Interviewer: The target is a DUF3244 domain-containing protein from Bacteroidales, possibly just one domain of it: MMCFQIYAESKPSSNKNEGQQQLIRIFTSNSNRPRCPGRHLTCMYAGDHVTIDLPESISFAEIDIKDNETSVVTGVITYSDPTMYFESLSGSYDIFVITHSLDGTEQQYTATLNF

The starting binder is a nanobody: QVQLVESGGGSVQAGGSLRLSCAASGNTSSVIYMGWFRQAPGKEREGVAALVVAIGITYYADSVKGRFTVSLDNAKNTVYLQMNSLKPEDTALYYCAARRFSYNANQLNPENYQYWGQGTQVTVSA

The predicted pose of the binder on its target:
């Protein structure tokens, strides 16, 4: 069985640098049956921030935005404060998100963002 | 780079208390976790306590829960370890460490931490 990354088309809202992207769950399963992505997180973004629609079950999430293999921005968000701000970016980057559930479960997500 | 300087170690009788401090400097804005680790002679370094810098969520080794408290003073970029009800088994060299984003989950695993202080000795006599 295969799991794959899914991208959503960027949707402008009020600024030419704004976009929206679906974050695809990355499975590092210890089981013998890999799972396809069941739940997506939506990342709304602009040149100087990202906002992620975390479910209430998430205690916090770590964010890493990479230019190829190099981290350019890292930070933490919560359900109640779901936006991370940074110095403006332009171009294509990969975003990695680790969610930490209240029950201690972690999930990883990724997408490509075009700022 | 991140520099970490521990202080506050010393000798104390069992049942006593000590407070360790770890001053962080340099490029600290990318640090997600700060933690305390310890190593007794002839033993492996082990995790004691850690916190998520931005939001203050904490993690503790079972052996110290209820006795030790990790905390952060953001204004001073300083992490503290309050150690109460100390036991001879707590005798060790205590290290402060800092961690950026890591694709590994364990917050008390020393292999996941990139920056380390030189350590401060804690000795607990019976």
């Amino acid at each position: 069985m295969m799991c794959f990354q899914i991208y959503a088309e960027s949707k402008p809202s009020s600024n030419k640098n704004e976009g929206q992207q679906q974050l695809i769950r990355i499975f590092t399963s210890n089981s013998n049956r890999p799972r396809c992505p069941g739940r997506h997180l939506t990342c709304m973004y602009a040149g100087d921030h990202v906002t992620i629609d975390l479910p209430e079950s998430i205690s916090f999430a770590e964010i890493d935005i990479k230019d190829n293999e190099t981290s350019v921005v890292t930070g933490v968000i919560t359900y109640s404060d779901p936006t991370m701000y940074f110095e403006s970016l332009s171009g294509s980057y990969d975003i990695f998100v680790i969610t930490h559930s209240l029950d201690g479960t972690e999930q990883q997500y990724t997408a490509t963002l075009n700022f | 780079q991140v520099q970490l300087v521990e202080s506050g170690g010393g000798s104390v009788q069992a049942g006593g208390s000590l407070r360790l401090s770890c001053a962080a400097s340099g490029n600290t804005s990318s640090v997600i976790y700060m933690g305390w680790f310890r190593q007794a002679p002839g033993k492996e370094r082990e995790g004691v306590a850690a916190l998520v810098v931005a939001i203050g969520i904490t993690y503790y080794a079972d052996s110290v829960k209820g006795r030790f408290t990790v905390s952060l003073d953001n204004a001073k970029n300083t992490v503290y370890l309050q150690m109460n009800s100390l036991k001879p088994e707590d005798t060790a060299l205590y290290y402060c460490a800092a961690r950026r984003f890591s694709y590994n989950a364990n917050q008390l695993n020393p292999e996941n931490y990139q920056y380390w202080g030189q350590g401060t000795q804690v000795t607990v006599s019976a």

Where do they meet?

Designer: Mostly on the target's strands, where hydrophobic Phe60, Val76, Phe96 and Ile98 mix with acidic Glu62, Asp64 and Glu106. All three nanobody CDR loops take part. Numbering is sequential along each chain, with no antibody scheme. The structures and binding effects here are computed, not measured.

Interviewer: What does Ile32 to His do? In the binder's CDR1, the isoleucine packs against the target's Glu62 and Val76.

Designer: Computed binding goes down sharply, and no reliable pose emerges. A polar ring is probably a poor substitute for a compact hydrocarbon here.

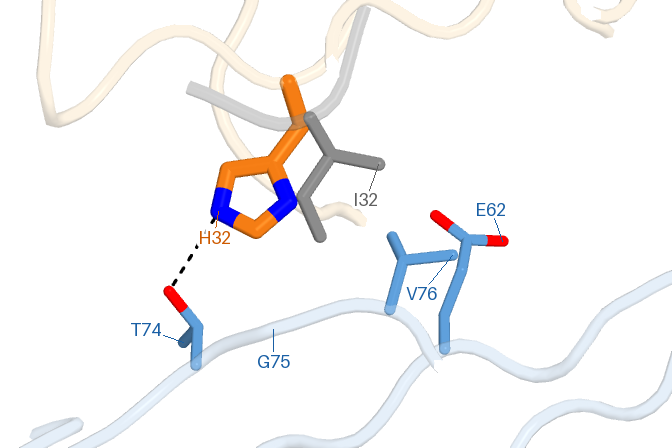
Ile32 to His near the target's Glu62, Thr74 and Val76, with the old side chain gray, the new one orange and target residues blue. Only one of the repeated predictions is pictured each time, with dashes for its possible hydrogen bonds; the discussion ignores those that don't recur across predictions.

Interviewer: And Ala105 to Thr, in CDR3? The alanine rests against the target's Glu106.

Designer: The calculation favors it, making this the best design so far. Threonine keeps that contact, hydrogen-bonds to Glu106 and packs against the target's Ile98. Having both a hydroxyl and a methyl likely suits these mixed neighbors.

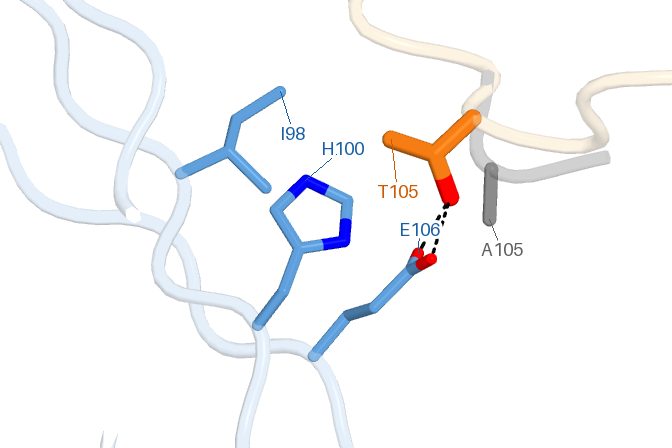
Ala105 to Thr, with the target's Ile98, His100 and Glu106.

Interviewer: What about Glu111 to Lys, at a CDR3 position with no lasting target contact?

Designer: Computed binding is about the same, so the edit is dropped. Lysine makes no lasting contact either, which may be why reversing the charge matters little.

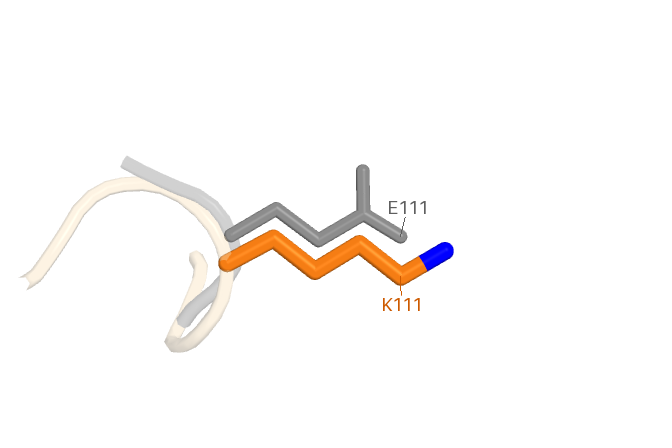
Glu111 to Lys, with no target residue near enough to draw.

Interviewer: In CDR2, Val52 lies against the target's Phe60. How does Val52 to Pro fare?

Designer: It is strongly disfavored by the calculation, and the nanobody's placement becomes uncertain. Proline restricts the backbone and lacks an amide hydrogen, so it may distort the loop covering Phe60.

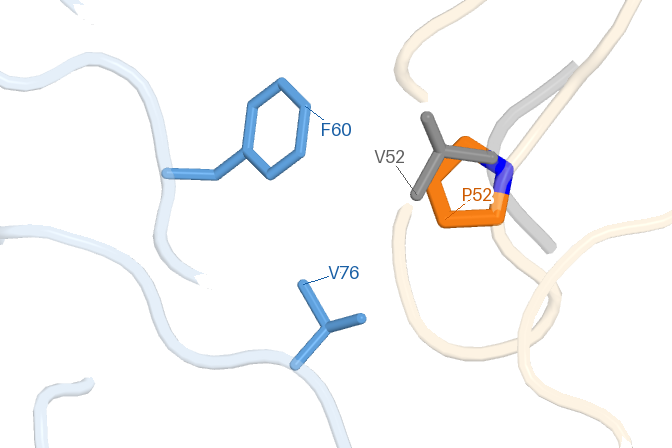
Val52 to Pro, beside the target's Phe60 and Val76.

Interviewer: Phe101 to Lys changes a CDR3 ring that touches the target's Glu62, Ile63, Asp64, Phe96 and Ile98. What happens?

Designer: Computed binding goes far down, with no dependable pose. Despite the nearby acids, a flexible charged chain apparently cannot replace the ring's broad packing surface.

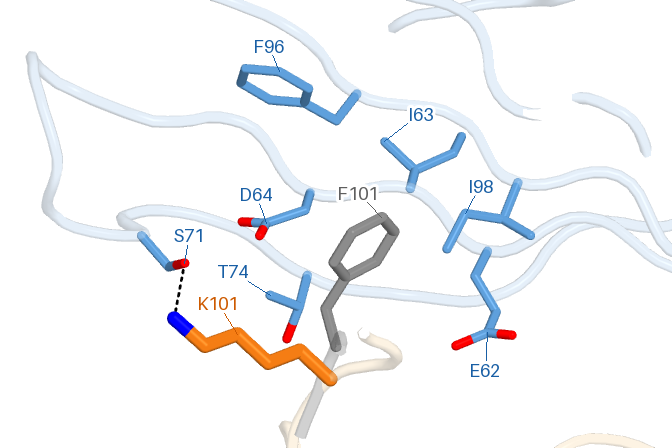
Phe101 to Lys, among target residues including Glu62, Asp64, Phe96 and Ile98.

Interviewer: And Tyr103 to Arg? This CDR3 tyrosine packs against the target's Phe96 and Gln108, and its backbone hydrogen-bonds to Gln108.

Designer: Computed binding goes up, and Arg103 joins Thr105 in the best design so far. Arginine makes the same contacts, so they don't explain the gain. Its flat guanidinium group may stand in for the ring.

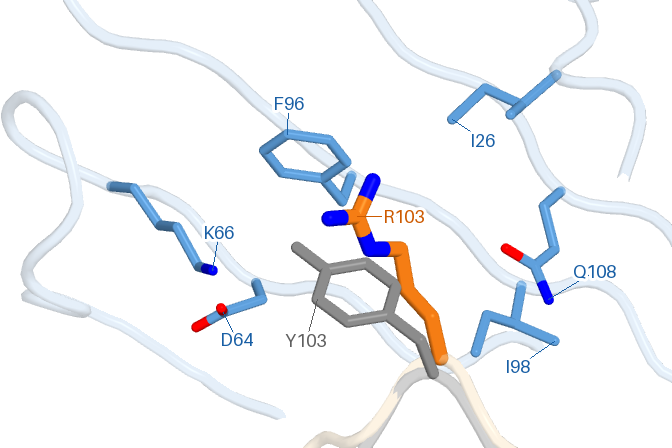
Tyr103 to Arg, with target residues including Ile26, Phe96 and Gln108.

Interviewer: Nearby, the binder's Gln107 hydrogen-bonds to the target's Glu106. What comes of Gln107 to Arg?

Designer: The calculation is essentially indifferent, so glutamine stays. Arginine forms a salt bridge with Glu106 and a hydrogen bond to the target's His100, while the binder's Arg99 gains a salt bridge with Glu62. The cost of pulling charges out of water may cancel the benefit.

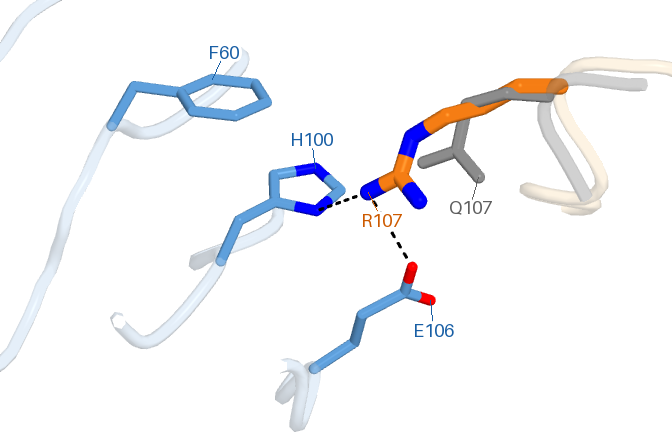
Gln107 to Arg, near the target's Phe60, His100 and Glu106.

Interviewer: What about Arg103 to Lys? The arginine lies against the target's Phe96 and Gln108, with that backbone hydrogen bond.

Designer: Computed binding goes down steeply. The pose shifts, and lysine only grazes Gln108. Positive charge alone seems insufficient: tyrosine and arginine both offer a flat group that lysine lacks.

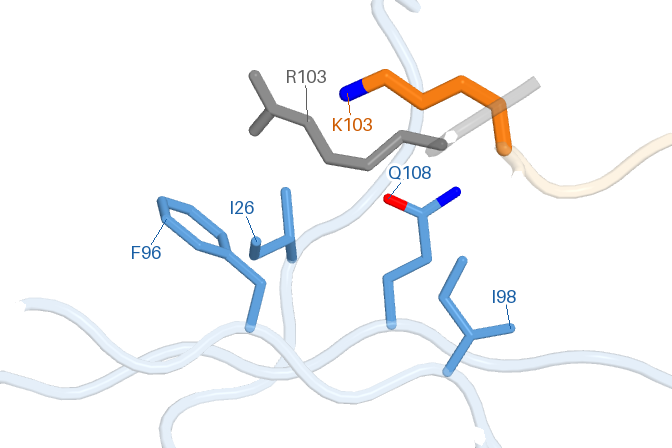
Arg103 to Lys, with the target's Ile26, Phe96, Ile98 and Gln108.

Interviewer: How about Phe101 to Leu, where the ring spans the target's Glu62 to Asp64, Phe96 and Ile98?

Designer: The calculation heavily disfavors it and yields no trustworthy pose. Leucine is hydrophobic yet fails as lysine does, suggesting that the ring's size and shape matter.

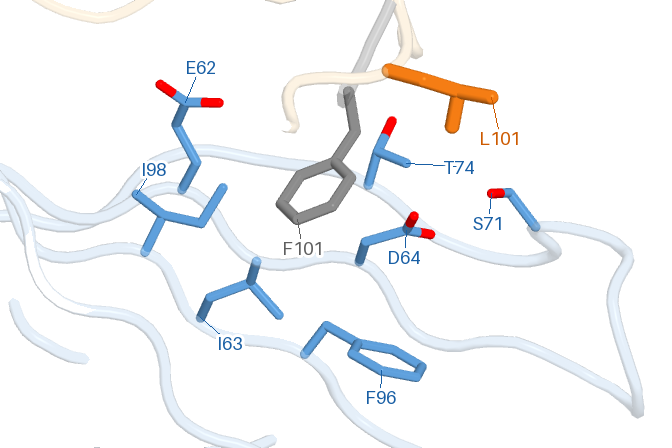
Phe101 to Leu, among target residues including Ile63, Phe96 and Ile98.

Interviewer: In the best design so far, the binder's Ile32 packs against the target's Glu62. What does Ile32 to Met do?

Designer: Computed binding goes down. Methionine keeps the Glu62 contact and reaches the target's Gly75, but its longer, floppier chain probably fits less snugly than branched isoleucine.

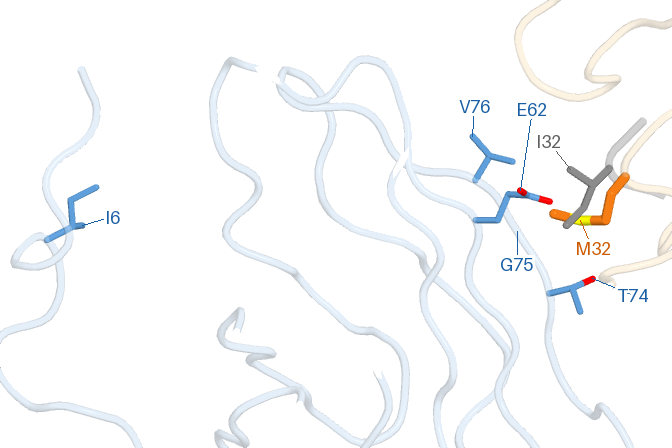
Ile32 to Met, with target residues including Glu62 and Gly75.

Interviewer: And Tyr59 to Trp, in CDR2? The tyrosine just brushes the target's Phe60 and His100.

Designer: That variant is disfavored by the calculation. Tryptophan does pack against Phe60, so the contacts leave the loss unexplained.

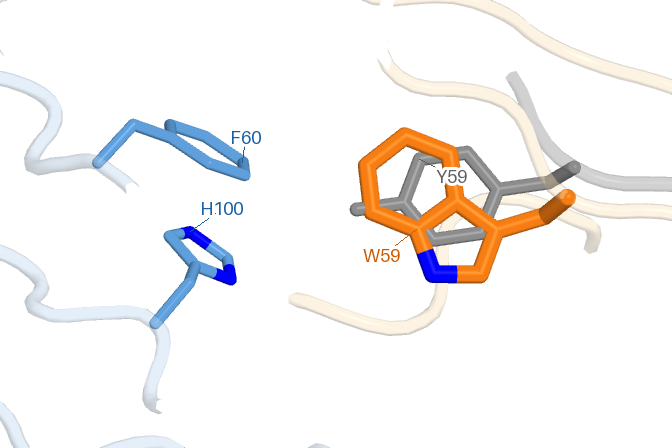
Tyr59 to Trp, beside the target's Phe60 and His100.

Interviewer: The binder's Thr105 touches the target's Ile98 and hydrogen-bonds to Glu106. What about Thr105 to Leu?

Designer: Down goes computed binding. Leucine packs against both residues but cannot make the hydrogen bond, which suggests the hydroxyl contributes.

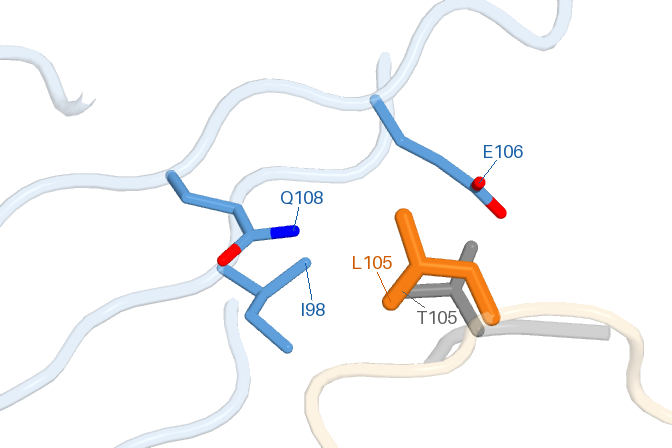
Thr105 to Leu, with the target's Ile98, Glu106 and Gln108.

Interviewer: Ser102, in CDR3, has only a glancing contact with the target's Ile98. How does Ser102 to Met fare?

Designer: Computed binding goes down by a lot. Methionine's backbone hydrogen-bonds to the target's Glu62, and the binder gains other contacts, including backbone hydrogen bonds from Ser30 to Thr74 and Thr105 to Glu106. But Arg103 loses its backbone bond to Gln108, and Thr105 loses its side-chain bond and its Ile98 packing. The added bulk likely rearranges the loop.

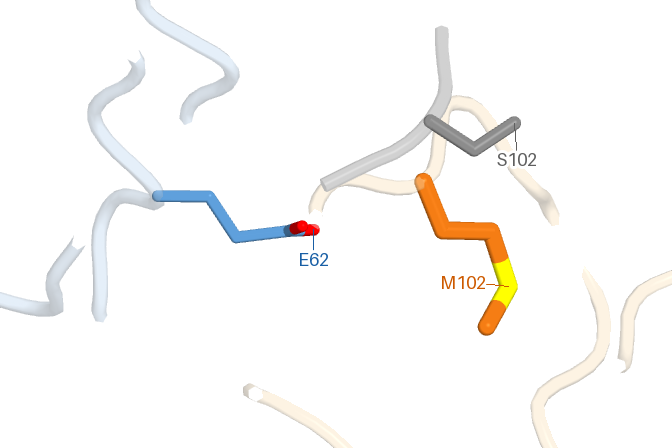
Ser102 to Met, near the target's Glu62.

Interviewer: What of Ile32 to Phe, replacing the binder side chain that rests on the target's Glu62?

Designer: It is sharply disfavored by the calculation, with no convincing pose. Both rings fare worse than methionine here, so shape looks more limiting than polarity.

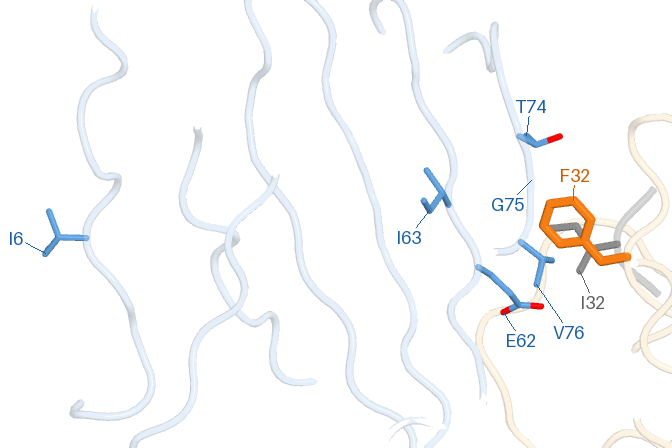
Ile32 to Phe, among target residues including Glu62, Thr74 and Val76.

Interviewer: Also in CDR1, Ser30 is only lightly in contact with the target's Thr74. What does Ser30 to Lys do?

Designer: Computed binding goes up, and Lys30 enters the best design so far. It packs against Thr74 and hydrogen-bonds to the backbone of the target's Ser71. Its length probably lets it reach a partner that serine cannot.

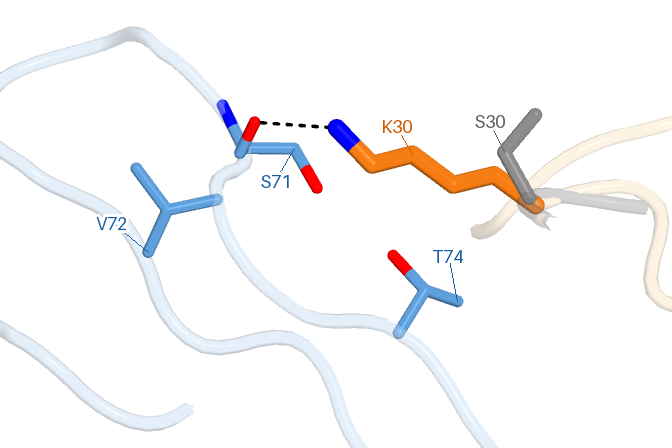
Ser30 to Lys, with the target's Ser71, Val72 and Thr74.

Interviewer: And Thr105 to Trp? The binder's threonine still packs against the target's Ile98 and hydrogen-bonds to Glu106.

Designer: The calculation disfavors it by a wide margin. Tryptophan touches Glu106 but loses both the hydrogen bond and the Ile98 contact, presumably because it is too bulky to sit between them.

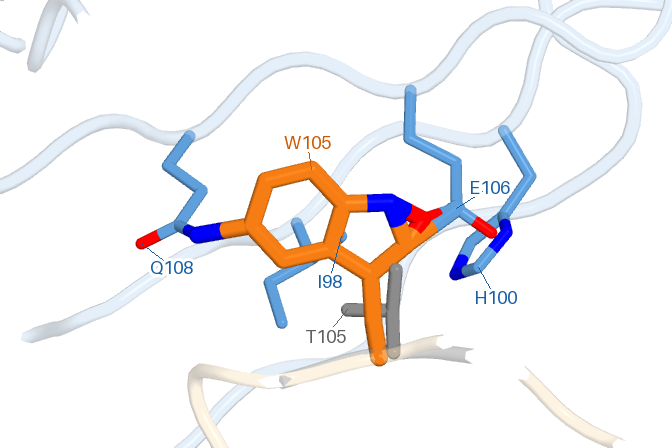
Thr105 to Trp, with the target's Ile98, His100, Glu106 and Gln108.

Interviewer: With Lys30 in place, what does Gln107 to Arg do? The glutamine still hydrogen-bonds to the target's Glu106.

Designer: Computed binding holds about level, and the edit is not kept. The links to Glu106 and His100 return, as does the salt bridge from the binder's Arg99 to Glu62, and Lys30 now touches the target's Val72. Again, extra contacts bring no clear predicted gain.

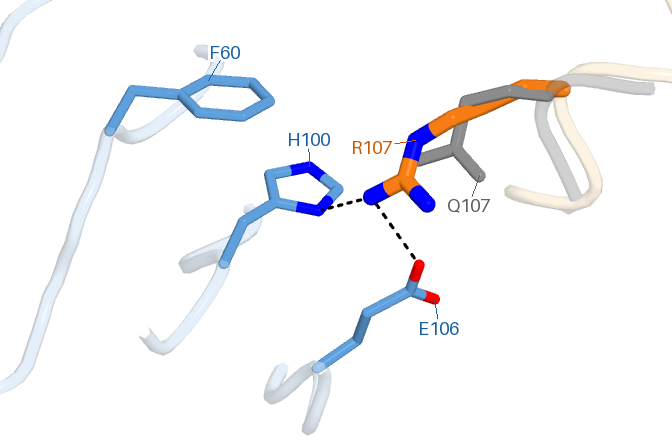
Gln107 to Arg in the Lys30 design, near the target's Phe60, His100 and Glu106.

Interviewer: Which design is best overall?

Designer: The one combining Ala105 to Thr, Tyr103 to Arg and Ser30 to Lys. Its computed binding is far above the start's, and its predicted interface is confident. In this model, Arg103 packs against the target's Ile26 and adds a second hydrogen bond to Gln108.

Its sequence is: QVQLVESGGGSVQAGGSLRLSCAASGNTSKVIYMGWFRQAPGKEREGVAALVVAIGITYYADSVKGRFTVSLDNAKNTVYLQMNSLKPEDTALYYCAARRFSRNTNQLNPENYQYWGQGTQVTVSA

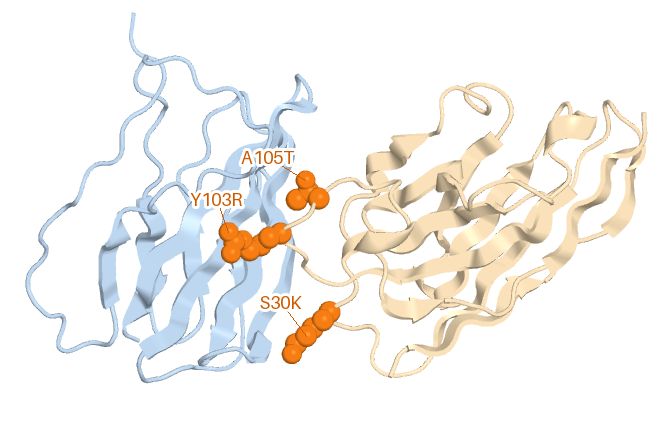
The whole final complex, with the target pale blue, the binder pale orange and the side chains that differ from the start as orange spheres.

Interviewer: So what does this target want from a binder?

Designer: The predictions favor an aromatic ring at binder position 101, over the target's Phe96 and Ile98, and compact, branched hydrophobic residues at 32 and 52, against Glu62 and Phe60. The binder's Tyr33 also hydrogen-bonds to Glu62, while Ala54, Ile55 and Ile57 cover the patch formed by Phe60, Val76 and Thr78, though no variant tests these four.

Around that core, they favor arginine's flat group at 103, a small hydroxyl-bearing residue at 105 for the target's Ile98 and Glu106, and lysine's reach at 30. They disfavor rings or methionine at 32, proline at 52, tryptophan at 59, lysine or leucine at 101, lysine at 103, and bulk at 102 or 105. Although the site carries several acids, adding positive charge at 107 or 111 leaves predicted binding about where it is.